Side-chain edits in a nanobody against a MoaD/ThiS family protein

The target is a MoaD/ThiS family protein from a Candidatus Bathyarchaeota archaeon.

Target sequence: MENLKVTVRFYASLRERLGVKKVNLQLEEGSSFTSAMEKLAETLGNKADAIFDKLKIKDSVMVSVNNNLVKPSDLTELKLKDGDVIDIMPLPSGG

Starting nanobody, numbered sequentially along the chain: EVQLLESGGGLVQPGGSLRLSCAASGFTFSGHLMSWVRQAPGKGPEWVSGITGRGRYTYYADSVKGRFTISRDNSKNTLYLQMNSLRAEDTAVYYCARGMPLIGGGLDSFPYRGQGTLVTVSS

Computed backbone of the complex, before any changes:
């Protein structure tokens, strides 16, 4: 059963490319961040290439979960909870 | 329990074709992005192709784009890989896997995968 509701929000140029500020995902209990990204790719369709290259998260974007930046190496094992918020934004330019 | 069983591998001449199948059980097949991953003898694993849960979008590694076609039949819980214009470098064990590479591309990125089916392309 899909019992988890997760919100994915987009910022800056990603918002413009995607044409939406957010999407809501419905996930199975026990779903990981990877499972959320699978659903996101389905939802975004052709526009998924703003975030993914060959189904890998682009080096040009940053991800946070509930306002905590998450290292790419920690993402695949991260279990999500109902009401979690994922923010996806471009990496800042300049130093 | 997630089970994935590949079939359709074999020996084929360069330029030939094969169609791989993967029978899935133990999970809601239509709810999951599926991938094909291959490992050539003596080499590291290589993600080949992926398809979204409803099958609307497909993705390919550059090495196979234009020659391979991924598809799925959600009514039969089956994933397919049509391989055309086969080359010697396509020789590998091909694995059906649930999920996407996301960060890495190795087999350890795919904890839910089958035992593989061998494709040999040789004169």
């Amino acid at each position: 059963m899909e019992n988890l509701k997760v919100t994915v929000r987009f910022y800056a140029s990603l918002r413009e490319r995607l044409g939406v500020k957010k999407v809501n995902l419905q996930l199975e209990e026990g779903s990981s961040f990877t499972s959320a990204m699978e659903k996101l790719a389905e939802t975004l369709g052709n526009k998924a290439d703003a975030i993914f290259d060959k189904l890998k998260i682009k080096d040009s974007v940053m991800v946070s979960v509930n306002n905590n930046l998450v290292k790419p190496s920690d993402l695949t094992e991260l279990k999500l909870k109902d009401g979690d918020v994922i923010d996806i934004m471009p990496l800042p330019s300049g130093g | 329990e997630v089970q994935l069983l590949e079939s359709g591998g074999g020996l084929v001449q360069p330029g030939g074709s094969l169609r791989l199948s993967c029978a899935a059980s133990g999970f809601t097949f239509s709810g999951h992005l599926m991938s094909w991953v291959r490992q050539a003898p003596g080499k590291g694993p290589e993600w080949v192709s992926g398809i979204t849960g409803r099958g609307r979008y497909t993705y390919y590694a550059d090495s196979v784009k234009g020659r391979f076609t991924i598809s799925r039949d959600n009514s039969k819980n089956t994933l397919y890989l049509q391989m055309n214009s086969l080359r010697a470098e396509d020789t590998a064990v091909y694995y059906c896997a649930r999920g996407m590479p996301l960060i890495g591309g190795g087999l350890d990125s795919f904890p839910y995968r089958g035992q593989g089916t061998l494709v040999t392309v040789s004169s």

All structures and outcomes described here are computed predictions, unverified by experiment.

Candidate 1. The predicted outcome of R56K with M100Y is a large loss of target engagement against the starting design, our first incumbent. Binder Arg56 has no steady contact, whereas Met100 in CDR3 nestles among target Met37, Glu38, Phe52 and Leu55. The variant cannot be placed reliably. A rigid ring may fit poorly there, although the two edits are not separated.

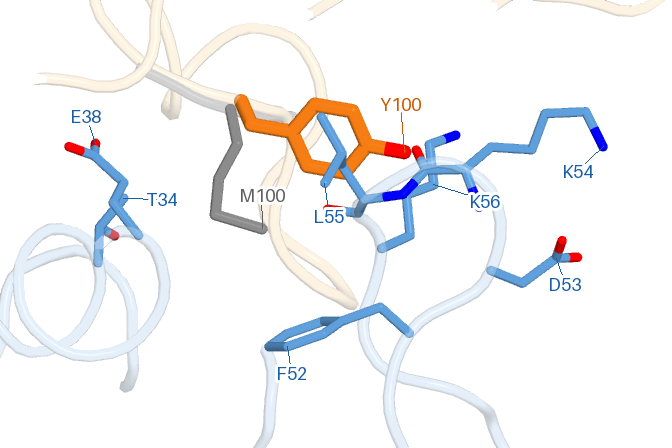
M100Y overlaid on the earlier pose near target Glu38, Phe52 and Leu55, with the old side chain gray, the new one orange and target residues blue. In every panel, a dashed line is a polar contact in that particular model; the text counts only contacts that most of the models share.

Candidate 2. With M100L alone, the binder is predicted to bind far less tightly. No dependable binding arrangement replaces the one in which Met100 meets target Met37 and Phe52. Leucine is also hydrophobic, so the site probably requires methionine's flexible, unbranched shape as well.

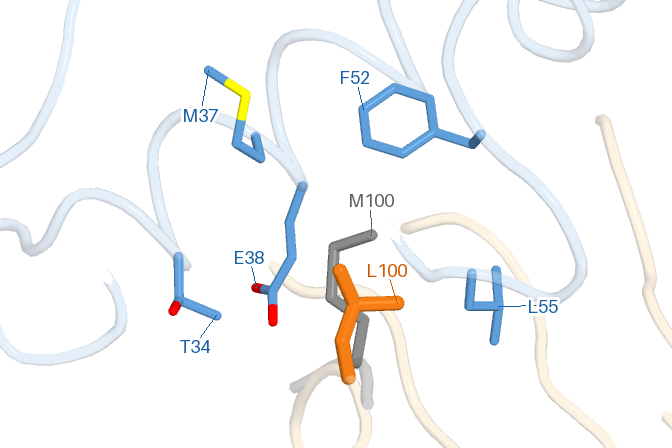
M100L beside target Met37, Glu38, Phe52 and Leu55.

Candidate 3. Next to the incumbent, the G31N and I103W variant is predicted to bind better. Binder Gly31 only grazes target Lys39, while Asn31 hydrogen-bonds to target Glu28. Binder Ile103 lies against target Pro72 and Thr76; the broader tryptophan keeps Pro72 and trades Thr76 for hydrophobic Phe33 and Ile57. Either gain could outweigh binder Tyr57 losing target Asn46. Both edits carry forward.

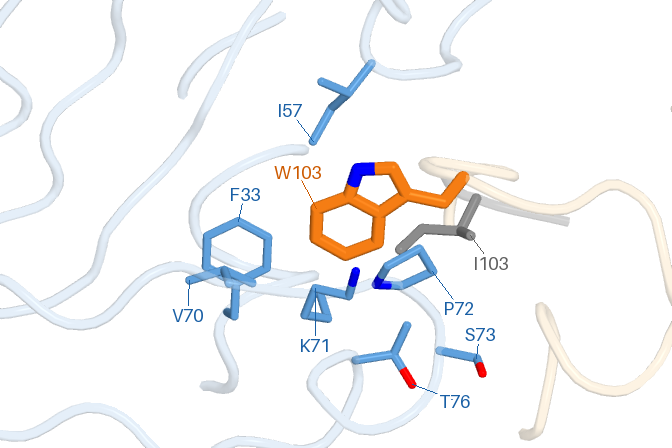
I103W beside target Phe33, Ile57, Pro72 and Thr76.

Candidate 4. For the G99N variant, the computed affinity declines sharply. Binder Gly99 only brushes target Glu38, yet with asparagine the model finds no convincing complex. Glycine may be needed for its small size or for the backbone shapes it allows CDR3.

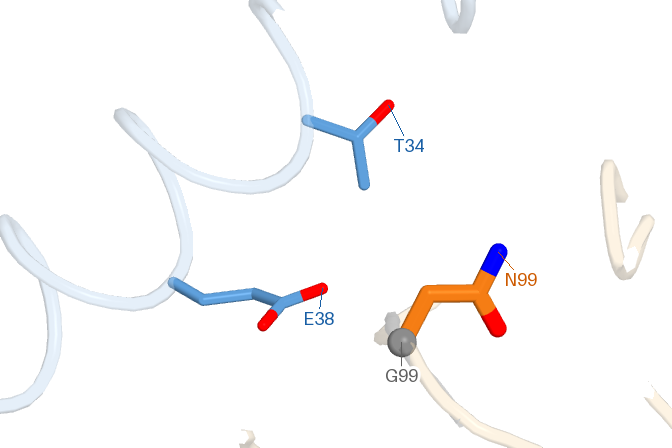
G99N overlaid on the earlier pose near target Thr34 and Glu38.

Candidate 5. The modelled outcome of R54K with Y59M is a loss of engagement. Binder Lys54 keeps arginine's backbone hydrogen bond and packing with target Glu42 but lacks its salt bridge. Binder Met59 touches target Leu55, as tyrosine does, and adds target Lys54. Binder Thr52 and Arg56 even gain hydrogen bonds to Glu42. Losing the salt bridge or the aromatic ring may cost more, but neither cause is isolated.

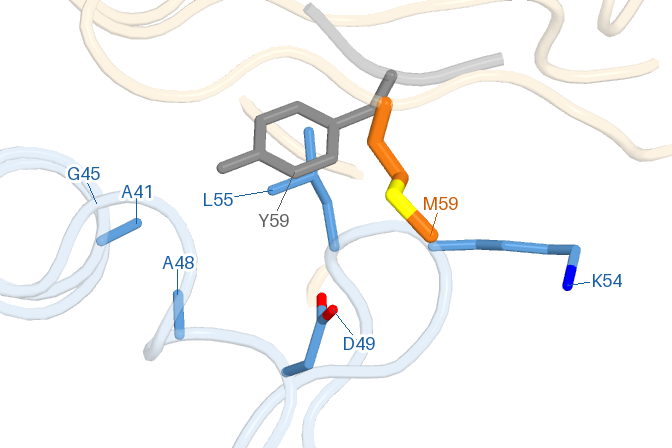
Y59M beside target Lys54 and Leu55.

Candidate 6. With Y57L, the binder is expected to bind less tightly. Both side chains rest on target Gly45, but packing disappears elsewhere: binder Trp47, Arg54 and Leu102 lose it with target Leu55, Glu42 and Phe33, respectively. The flat tyrosine ring, lying over a glycine, may help seat the whole nanobody.

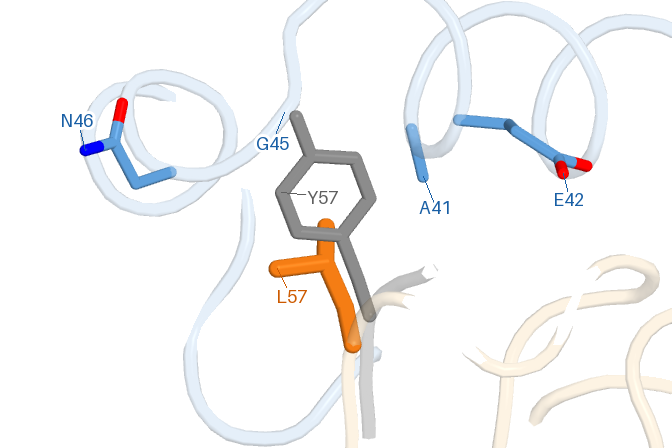
Y57L beside target Glu42, Gly45 and Asn46.

Candidate 7. Compared with the incumbent, the L33V variant binds far better in the model. Valine keeps leucine's backbone hydrogen bond and packing with target Glu38 but gives up target Leu55, as does binder Trp47. Meanwhile, binder Thr28 gains a hydrogen bond to target Glu28, and binder His32 and Tyr59 settle against target Glu38 and Lys54, respectively. The shorter side chain plausibly lets CDR1 sit closer. L33V carries forward.

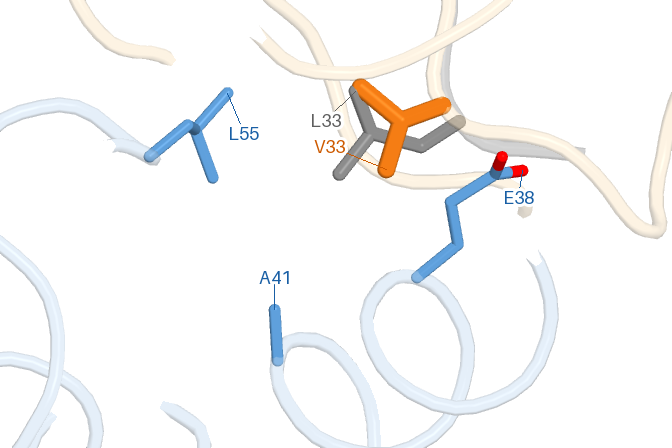
L33V beside target Glu38, Ala41 and Leu55.

Candidate 8. For the H32Y and V33A variant, predicted affinity falls steeply. In the incumbent, His32 and Val33 both press against target Glu38 and hydrogen-bond to it, Val33 through the backbone. Changing both leaves no trustworthy placement, perhaps because this hold is disrupted, though the pair cannot tell us what alanine does alone.

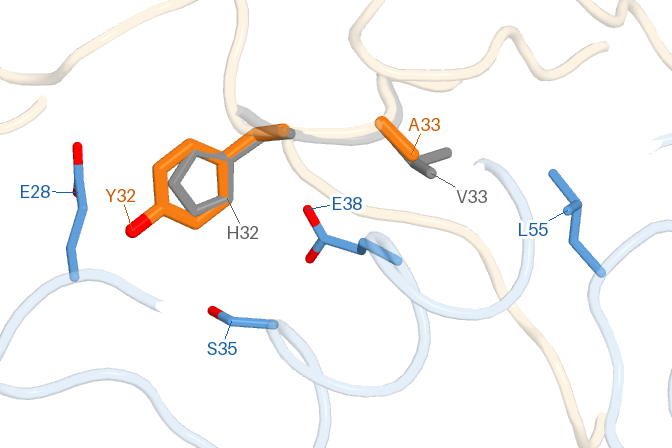
H32Y and V33A overlaid on the earlier pose near target Glu28, Ser35, Glu38 and Leu55.

Candidate 9. The predicted result of H32Y alone is a large loss of engagement. Histidine's hydrogen bond and packing with target Glu38 give way to glancing contacts with target Glu28 and Glu38, and binder Thr28 loses its hydrogen bond. The larger ring probably cannot position its donor as histidine does. This edit could by itself account for the previous result.

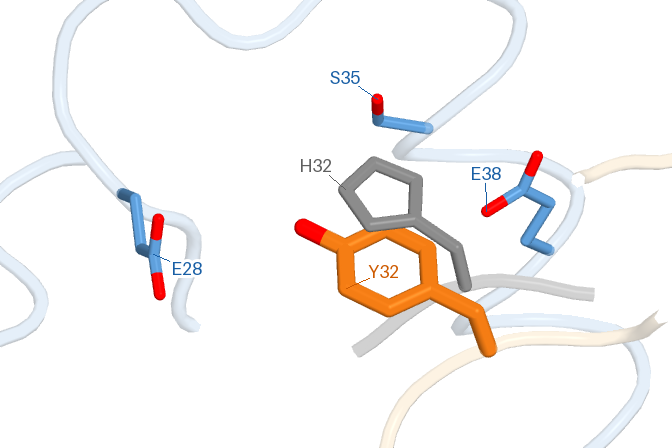
H32Y beside target Glu28, Ser35 and Glu38.

Candidate 10. With L102V and Y112K, modelled binding is far less tight, and the binder's position becomes uncertain. In the incumbent, Leu102 contacts target Thr34, Met37 and Ile57, and its backbone hydrogen-bonds to those of target Leu55 and Ile57. Binder Tyr112 merely skims target Glu77, so shortening Leu102 is the likelier, though unproven, cause.

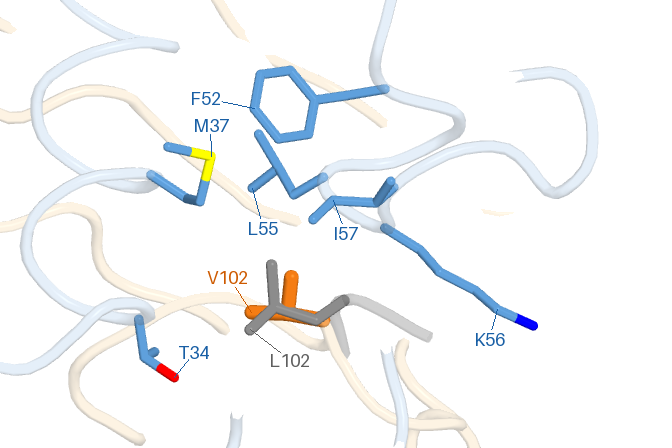
L102V beside target Thr34, Met37, Leu55 and Ile57.

Candidate 11. Next to the incumbent, the T52K and P101W variant is predicted to bind far worse. Before the edits, binder Thr52 hydrogen-bonds to target Glu42 and binder Pro101 leans on target Leu55 and Lys56; afterwards, no reliable complex emerges. Either larger side chain could crowd the interface, and removing proline could also loosen CDR3.

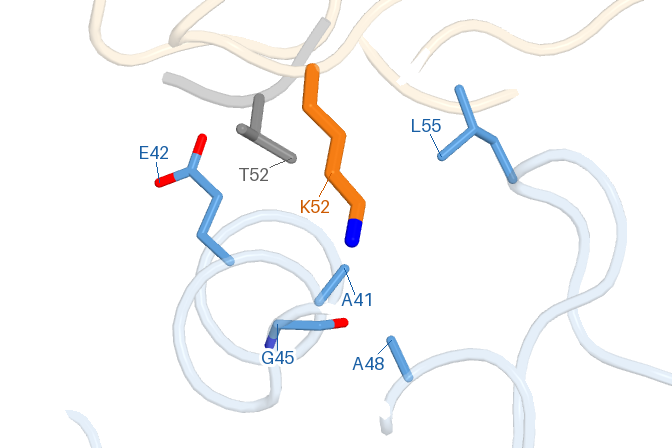
T52K beside target Ala41, Glu42 and Gly45.

Candidate 12. For the V33H variant, expected affinity drops greatly. Binder Val33 sits against target Glu38, while the histidine variant has no well-defined placement. Although histidine can hydrogen-bond to glutamate, its ring is probably too large for a position where valine already outperforms leucine.

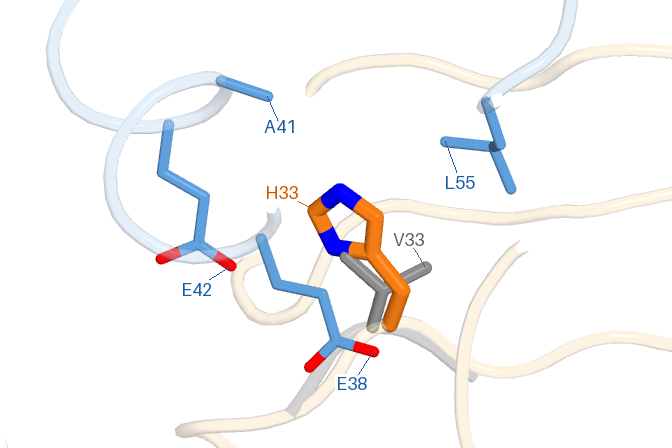
V33H beside target Glu38, Ala41, Glu42 and Leu55.

Candidate 13. The computed outcome of Y57H with P111Y is a large loss of engagement. Binder position 57 still meets target Gly45, position 111 still meets target Glu77, and binder Tyr60 adds a backbone hydrogen bond to target Lys54. These contacts do not explain the decline.

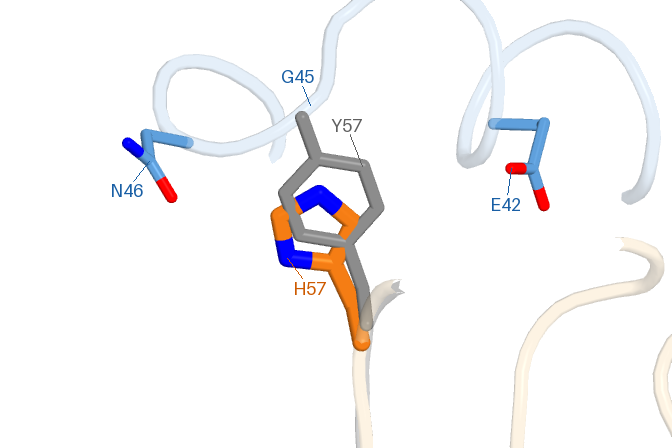
Y57H beside target Glu42, Gly45 and Asn46.

Candidate 14. With T28N, the binder is predicted to bind about as tightly. Threonine and asparagine each hydrogen-bond to target Glu28, suggesting that either small polar side chain serves. The incumbent keeps Thr28.

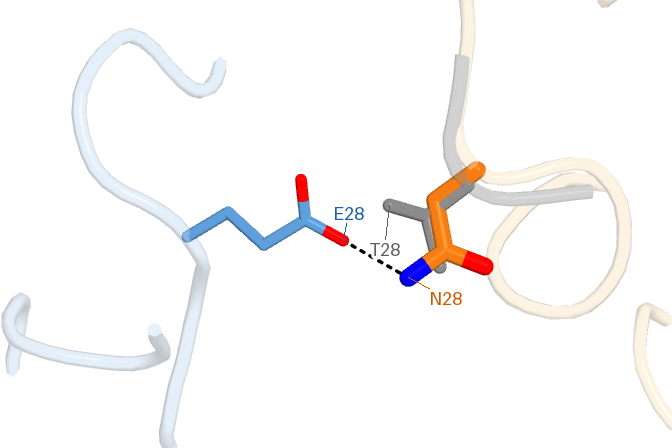
T28N beside target Glu28.

Candidate 15. Set against the incumbent, the V33Y variant binds far worse in the model. Valine's packing and backbone hydrogen bond with target Glu38 give way to a complex too uncertain to interpret. As with histidine, excess bulk is the likely reason.

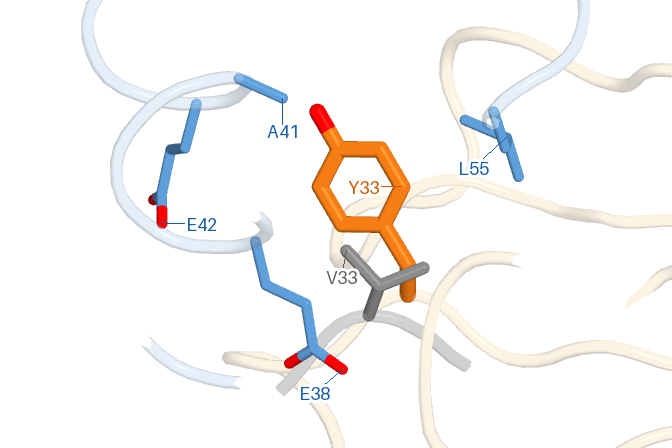
V33Y beside target Glu38, Ala41, Glu42 and Leu55.

Candidate 16. For the R54N variant, predicted affinity improves. Asparagine retains the backbone hydrogen bond and packing with target Glu42, and binder Tyr57 regains target Asn46. Arg54 forms no salt bridge in this incumbent, so its charge seems dispensable, and a shorter side chain may let CDR2 settle better. R54N carries forward.

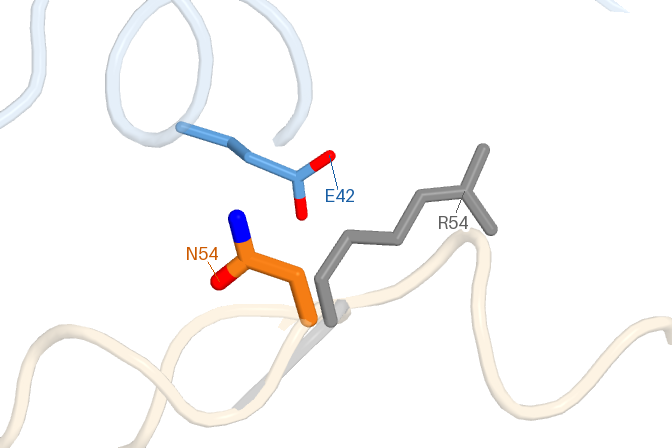
R54N beside target Glu42.

Candidate 17. The predicted outcome of L102V with P111A is a large loss of engagement. Binder Val102 preserves the backbone hydrogen bonds but no longer reaches target Phe33 or Met37. Binder Ala111 loses proline's contact with target Glu77, and binder His32 loses its packing with target Glu38. Both candidates containing L102V fare poorly, which implicates leucine's reach, although neither isolates it.

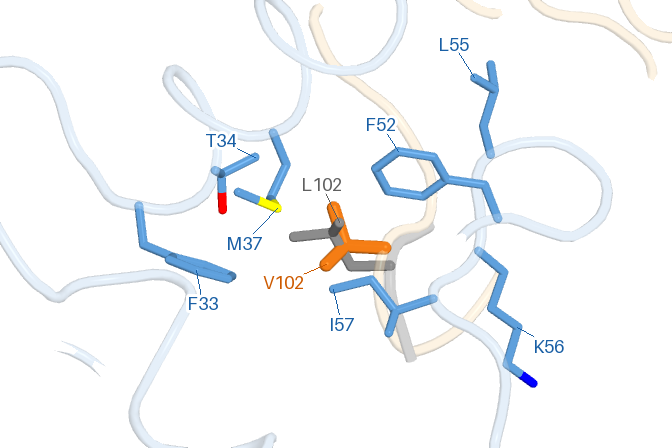
L102V beside target Phe33, Thr34, Met37 and Ile57.

The best design overall is candidate 16, which carries G31N, L33V, R54N and I103W and is predicted to bind far better than the start.

Its sequence: EVQLLESGGGLVQPGGSLRLSCAASGFTFSNHVMSWVRQAPGKGPEWVSGITGNGRYTYYADSVKGRFTISRDNSKNTLYLQMNSLRAEDTAVYYCARGMPLWGGGLDSFPYRGQGTLVTVSS

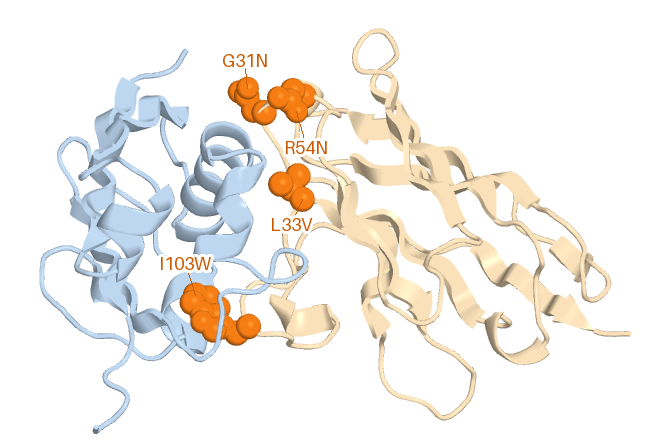
The final complex, with the target pale blue, the binder pale orange and side chains that differ from the start as orange spheres.

The predictions favor a binder whose CDR3 fits the hydrophobic surface around target Phe33, Met37, Phe52, Leu55 and Ile57. That means flexible methionine at 100, preceded by glycine at 99. On the evidence of paired edits, it also means proline at 101, leucine at 102 for both packing and backbone pairing, and a broad tryptophan at 103.

They also favor compact polar partners for the target's glutamates. Binder Thr28 (or asparagine) and Asn31 hydrogen-bond to target Glu28, binder His32 holds target Glu38 alongside the small, branched Val33, and binder Thr52, Gly53 and Asn54 meet target Glu42 without needing a positive charge. Tyrosine is preferred at binder position 57, over target Gly45.

The edits to avoid, by these predictions, are bulky side chains at binder position 33, tyrosine at 32, asparagine at 99, and leucine or tyrosine at 100. On this target, shape appears to matter enough that even a seemingly conservative edit can be costly.